Client: Which surface of the target does this minibinder cover?

Consultant: A patch of loops and neighboring strands on a DUF4178 domain-containing protein from Flavobacteriaceae. The structures and binding effects we discuss are all predicted by computation, and none is measured in a laboratory.

Client: Here is the target: MFENKKQHPLNKLKVGFSFNLFKHTWTIIEVGEYSWDTGNMSVEYTIENGSQRAYLEVEFYRGEFEVIYSEDLALGTIDLDEIIEDNFFNFEGKDYKLEETYSGSYRNMTTFTSTETLTSYQFYYKNDCITIEKWSDGSIESFFGKEIKPKKITNINTL

And the starting binder: MHEAYQRLFELLRRGTEAYNDPDVSSAEVFALQDETLDFARANDIDVDAVRRVAGPVNMLVRDGTPEEIDRRLDELVDEHEAAAREHARRHGR

The two are predicted to dock like this:
């Protein structure tokens, strides 16, 4: 019987690990956990490559990893309530449709911050996703991301 | 005051070691982090200062030798004490 030598499950990476994605080597600098009200959990890595900061969100769902790569997005002035009611909004000439809404909590395992609650609104145009997070303190954060295939993450190195 | 910062950084070291320990749950890591934050508050240490050093301490504990860790923690304690004294002096104290 051959032992499974899978080196690192994508949802079990740690600070200091590195990997290749989009022809860059990324280093994980923070790890956090979302605990969604659906009972699902996802892990979010804050990653850097020396000139860029990005995020990699990983969920293990029905036997498969689902991965979203994202970057900070500045949306300017928006009427979030209207966008949610309309179920879409236009950004840079594309109509993003609200496909998923999740409520839950987040806590960073590496920065000594408190658990915070949020609602995440995920708007899609093909594989492109604009995520708008509304936090319990009233703040709003937004991200531009894309779903990627797990196999695009290669060369995971622990040091 | 030096002793409080020494204890704070020892708590940060414990939390990082727990984070890296595969036998320690997320809930246990969070409990240690809460203990650290409670200690800082009880000793009038700025919680934002704790957050600013948590990442560097995590990387140091993961990558450093025991001697490097001890030396760098002592340096960080001295730096935080110096920053606290400078802040108090600027505000007319």
């Amino acid at each position: 019987m051959f032992e499974n030598k899978k080196q690192h499950p994508l949802n079990k990476l740690k600070v200091g690990f590195s990997f290749n994605l989009f022809k860059h080597t990324w280093t994980i600098i923070e790890v956090g956990e979302y605990s969604w009200d659906t009972g699902n959990m996802s892990v979010e890595y804050t990653i850097e490559n020396g000139s860029q900061r990005a995020y990699l969100e990983v969920e293990f769902y029905r036997g498969e990893f689902e991965v979203i790569y994202s970057e900070d997005l500045a949306l300017g002035t928006i009427d979030l309530d209207e966008i949610i009611e309309d179920n879409f909004f236009n950004f840079e000439g594309k109509d993003y449709k609200l496909e998923e809404t999740y409520s839950g909590s987040y806590r960073n395992m590496t920065t000594f911050t408190s658990t915070e609650t949020l609602t995440s609104y995920q708007f899609y145009y093909k594989n492109d996703c604009i995520t708008i997070e509304k936090w319990s303190d009233g703040s709003i954060e937004s991200f531009f991301g894309k779903e990627i295939k797990p196999k695009k993450i290669t060369n995971i190195n622990t040091l | 005051m030096h002793e409080a910062y020494q204890r704070l950084f020892e708590l940060l070291r414990r939390g990082t070691e727990a984070y890296n320990d595969p036998d320690v749950s997320s809930a246990e890591v969070f409990a240690l982090q809460d203990e650290t934050l409670d200690f800082a508050r009880a000793n009038d240490i700025d919680v934002d200062a704790v957050r600013r050093v948590a990442g560097p301490v995590n990387m140091l504990v993961r990558d450093g030798t025991p001697e490097e860790i001890d030396r760098r923690l002592d340096e960080l304690v001295d730096e935080h004490e110096a920053a606290a004294r400078e802040h108090a002096r600027r505000h007319g104290r």

How do they meet?

Consultant: Three binder helices gather around the target loop running from M109 to T113. The binder also reaches target K14, V15, V31, E33 and R107. We compare each mutant with the baseline, the best design so far.

Client: Weaker or stronger: the binder with S26→L?

Consultant: Weaker, by prediction. S26, in binder helix 2, hydrogen-bonds to target E33. Leucine has no hydroxyl to offer that carboxylate, which may be why the mutant has no reliable docked position. Serine stays.

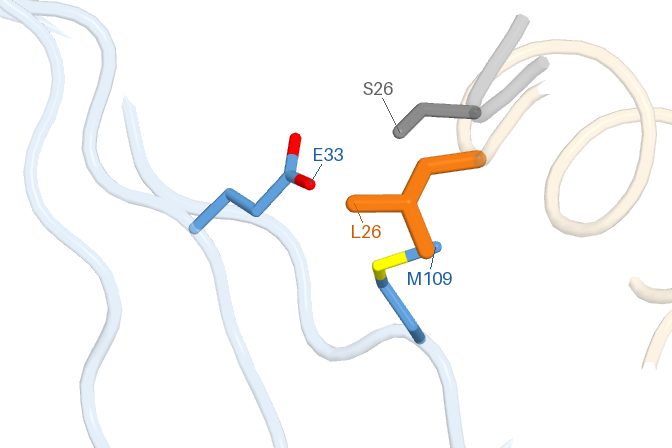
Binder S26→L on the earlier design's pose, with the old side chain gray, the new one orange, and target E33 and M109 blue. Throughout, dashed lines are the polar contacts of just the one model drawn; the text counts only contacts that most of the models share.

Client: Would the binder bind better or worse after Q33→F?

Consultant: Worse, the prediction says. Binder Q33, in helix 2, hydrogen-bonds to the backbone of target M109 and rests against target F112. Phenylalanine is bulkier and cannot make that bond, and the mutant's placement becomes uncertain.

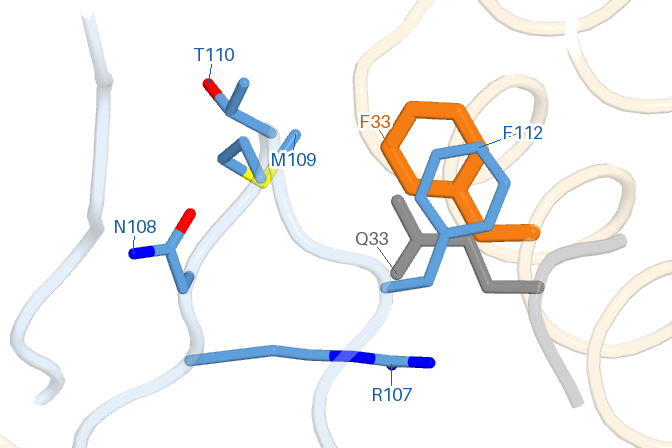
Binder Q33→F with target R107, N108, M109, T110 and F112.

Client: Does Y19→F together with L37→S make this a better binder?

Consultant: No, it is predicted to be a worse one. Binder Y19, in helix 1, lies against target K14, V31, M109 and T110, and bonds to K14 through its own backbone. Binder L37, in helix 2, touches target F112. The mutant has no dependable pose. Losing the tyrosine hydroxyl or the leucine's nonpolar surface could each be responsible.

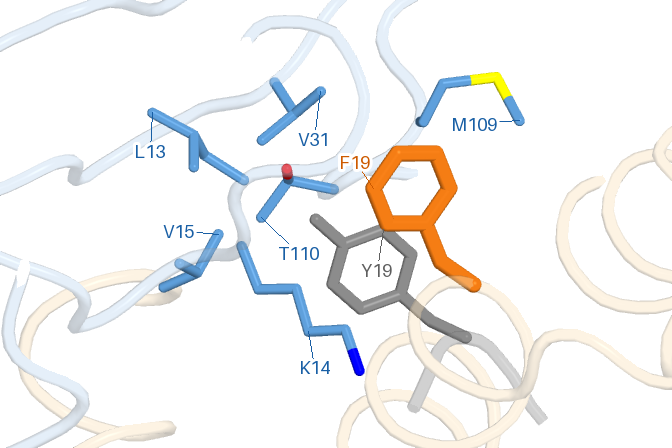
Binder Y19→F with target L13, K14, V15, V31, M109 and T110.

Client: True or false: relative to the baseline, binder Q33→A would favor binding.

Consultant: False; it is expected to disfavor binding. Alanine lacks the amide that bonds to target M109 and has little reach toward target F112, and no clear docking emerges. Since a large and a small nonpolar replacement both lose, glutamine's polar tip probably matters. The starting design remains the baseline.

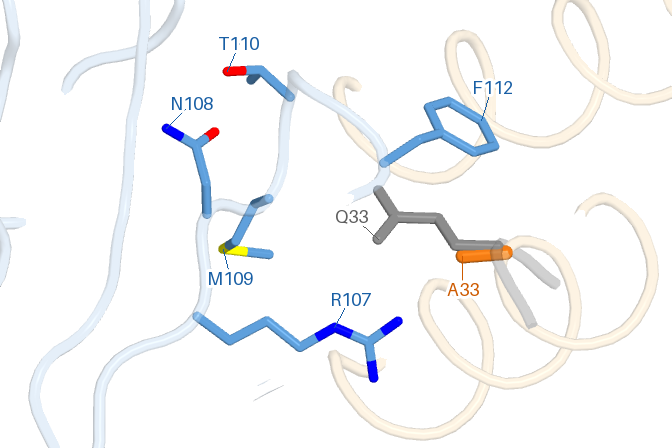
Binder Q33→A on the earlier pose, with target R107, N108, M109, T110 and F112.

Client: Weaker or stronger: the binder with D34→T and G55→E?

Consultant: Neither; predicted binding is about the same. Binder D34, in helix 2, forms a salt bridge with target R107, while threonine finds no lasting partner. Binder position 55, in helix 3, has none before or after. The mutant docks differently, so we cannot conclude that the bridge is dispensable in the original arrangement. Neither replacement is kept.

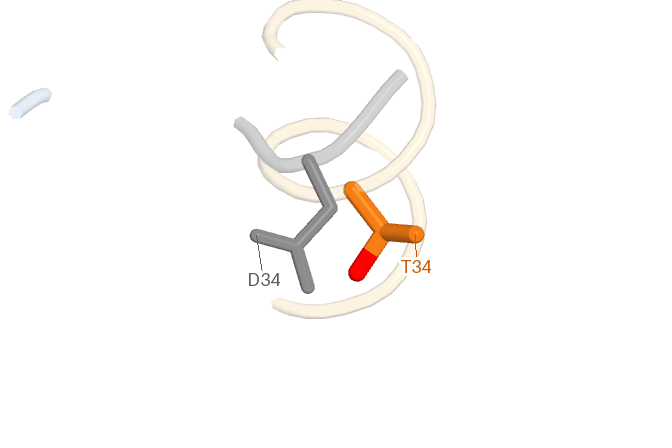
Binder D34→T, with the old binder laid onto the new pose.

Client: Would the binder bind better or worse after N58→I?

Consultant: Far better, as modelled. Binder N58, in helix 3, only grazes target V15, whereas isoleucine settles against both V15 and target T110. A branched hydrocarbon plausibly suits their methyl groups better than a polar amide does. Binder R62 loses its contact with V15, but this mutant still becomes the baseline.

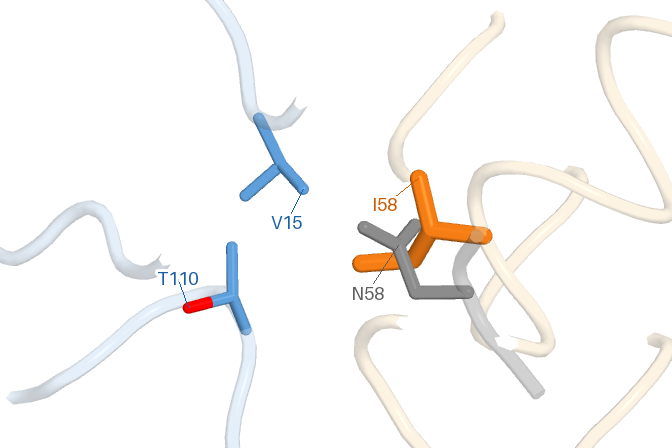
Binder N58→I with target V15 and T110.

Client: Does pairing L37→F with V50→E improve the binder?

Consultant: No, it is predicted to be far worse. Binder L37 and V50, the latter in helix 3, both press on target F112, and the mutant cannot be placed with confidence. A larger ring might crowd F112, and a carboxylate beside it might be costly to bury. This pair cannot separate those effects.

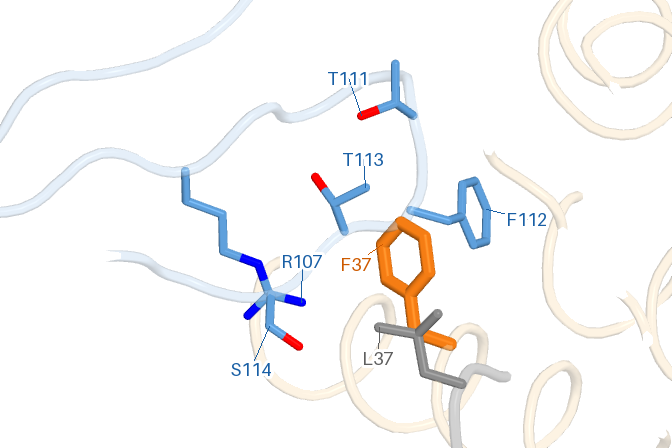
Binder L37→F on the earlier pose, with target R107, T111, F112, T113 and S114.

Client: True or false: binder I58→V would favor binding over the baseline.

Consultant: False; computed binding is weaker. Valine still touches target V15 but loses target T110, while binder R62 picks up target G16. Isoleucine's extra carbon seems to let it span V15 and T110, and I58 stays.

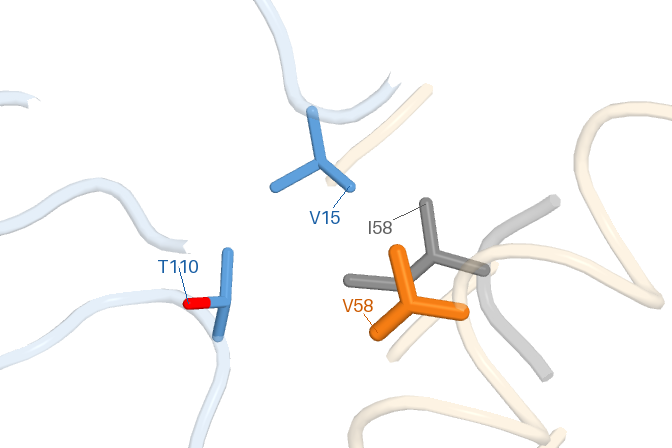
Binder I58→V with target V15 and T110.

Client: Weaker or stronger: the binder with D34→H and V50→A?

Consultant: Much weaker, in the prediction. Histidine lacks the negative charge that pairs with target R107, and alanine offers target F112 less surface than valine. No trustworthy pose remains, and either change or both could be the cause.

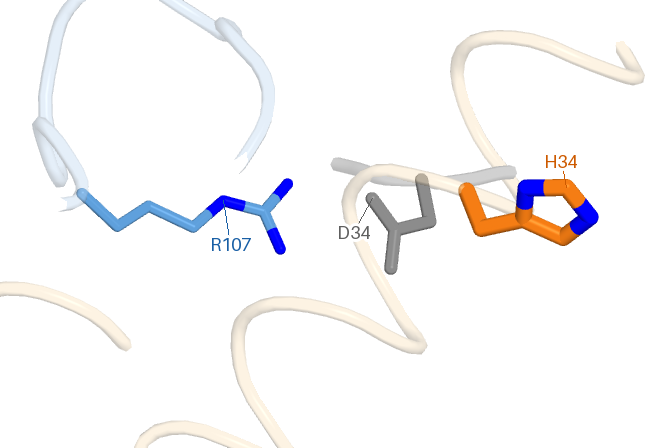
Binder D34→H on the earlier pose, with target R107.

Client: Would the binder bind better or worse after R51→N?

Consultant: Far worse, as computed. In the baseline, R51 in binder helix 3 lies along target T111 and T113. Asparagine instead touches target F112 and hydrogen-bonds to its backbone. Binder Q33 also gains a bond to target N108's backbone and packing against target M109. Losing the threonine contacts may outweigh all that, though the contacts do not readily explain so large a drop.

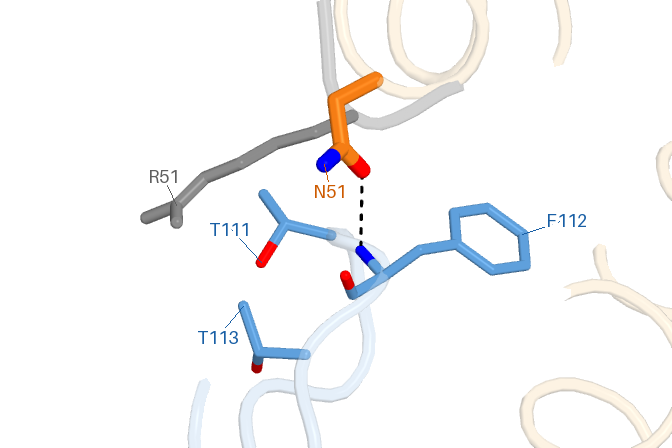
Binder R51→N with target T111, F112 and T113.

Client: Does G15→V make this binder a better one?

Consultant: No, a worse one is expected. Binder G15, in helix 1, scarcely reaches target F112, while valine sits against it. Other binder side chains already surround that ring, so the added bulk may disturb their fit. An extra contact need not be a gain.

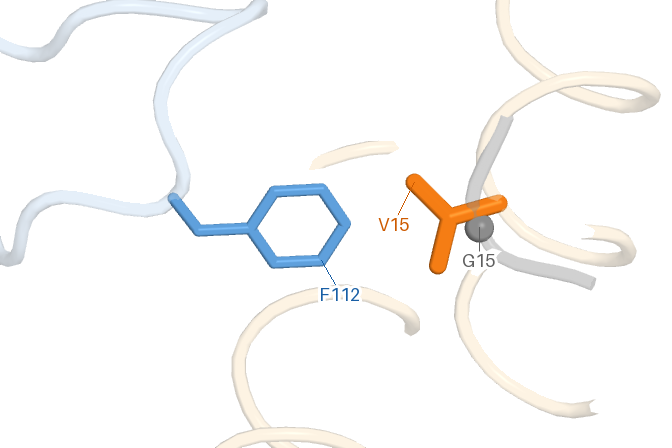
Binder G15→V with target F112.

Client: True or false: relative to the baseline, binder D34→W would favor binding.

Consultant: False; it is predicted to disfavor binding heavily. Tryptophan cannot form the salt bridge with target R107, and the docking becomes unreliable. Since the earlier threonine mutant holds level without the bridge, albeit with a second replacement and another pose, bulk may matter here as well as charge.

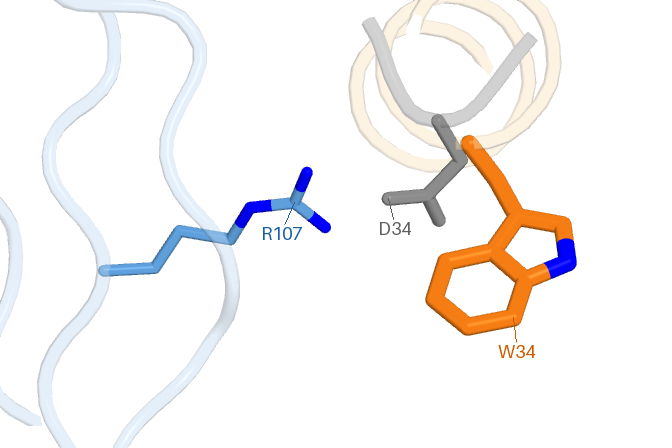
Binder D34→W on the earlier pose, with target R107.

Client: Weaker or stronger: the binder with D21→Q?

Consultant: Stronger, by prediction. D21, in a binder loop, has no stable target contact, whereas Q21 hydrogen-bonds to target K14 through its own backbone. Binder R62 meanwhile loses a bond to target V15's backbone. The new bond does not use glutamine's side chain, so the benefit may be indirect, perhaps through the loop's shape. Q21 joins I58 in the baseline.

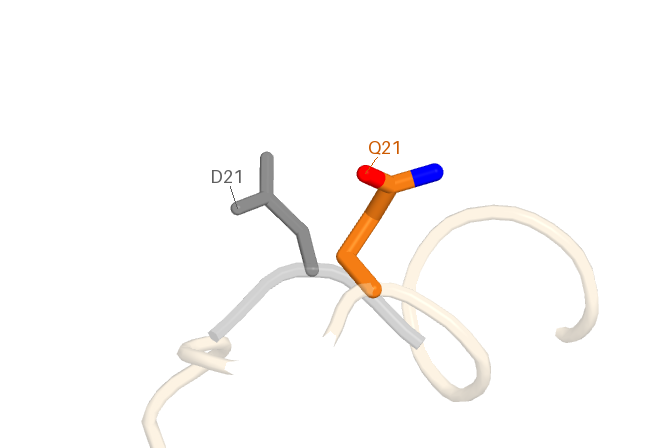
Binder D21→Q in close-up.

Client: Would the binder bind better or worse after R51→H and P56→E?

Consultant: Better, as modelled. In this baseline, binder R51 leans on target T113. Histidine keeps that contact and adds hydrogen bonds to the backbones of target T111 and F112. Binder position 56, in helix 3, makes no persistent contact as either residue, but glutamate generally suits a helix better than proline. Either replacement could supply the gain, and both carry forward.

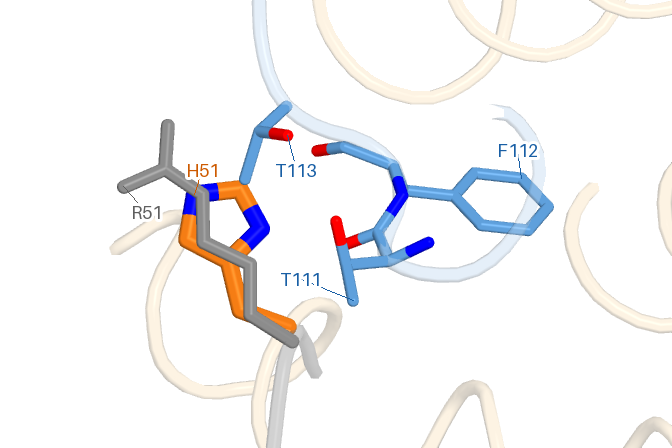
Binder R51→H with target T111, F112 and T113.

Client: Does L37→F on its own make this a better binder?

Consultant: No, the prediction is far worse. Binder L37 fits against target F112 and T113, and with phenylalanine no convincing pose appears. The rigid ring probably does not fit the space leucine fills. It is harmful here without V50→E, though that does not show the glutamate to be harmless. Leucine stays.

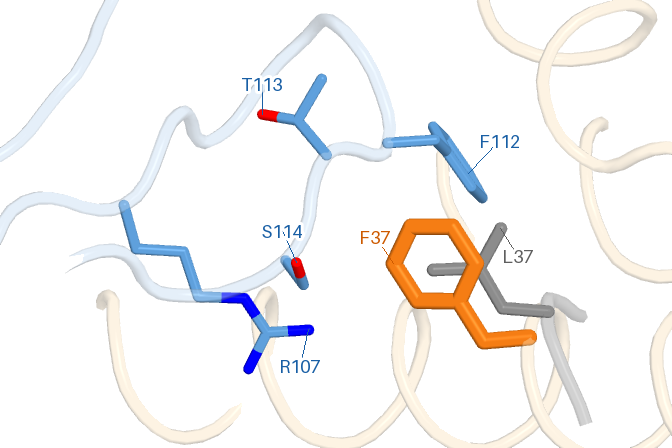
Binder L37→F with target R107, F112, T113 and S114.

Client: Which design comes out best overall?

Consultant: The one carrying D21→Q, R51→H, P56→E and N58→I. It is predicted to bind far better than the start, with a confidently modelled interface. Its sequence is: MHEAYQRLFELLRRGTEAYNQPDVSSAEVFALQDETLDFARANDIDVDAVHRVAGEVIMLVRDGTPEEIDRRLDELVDEHEAAAREHARRHGR

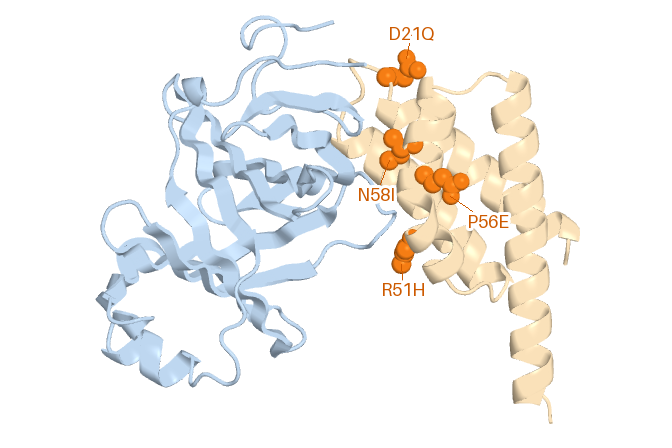
The final complex, with the target pale blue, the binder pale orange and the side chains that differ from the start as orange spheres.

Client: So what does this target want from a binder?

Consultant: The predictions favor a close, largely nonpolar enclosure for target F112, supplied by binder L12, T16, Q33, T36, L37, V50 and A54. Binder Y19, V29 and F30 cover target M109. The clearest single gain comes from a hydrophobic side chain at binder position 58 long enough to reach both target V15 and T110.

They also favor particular polar partners: binder S26 for target E33, binder Q33 for the backbone of target M109 and, in this pose, binder D34 for target R107. Glutamine is preferred to aspartate at binder position 21, near target K14. Binder H51, favored in combination with E56, bonds to the target loop's backbone while staying against T113.

On the binder, the predictions argue against extra bulk at positions 15 and 37, tryptophan at 34, nonpolar replacements at 26 and 33, and shortening to asparagine at 51 or valine at 58.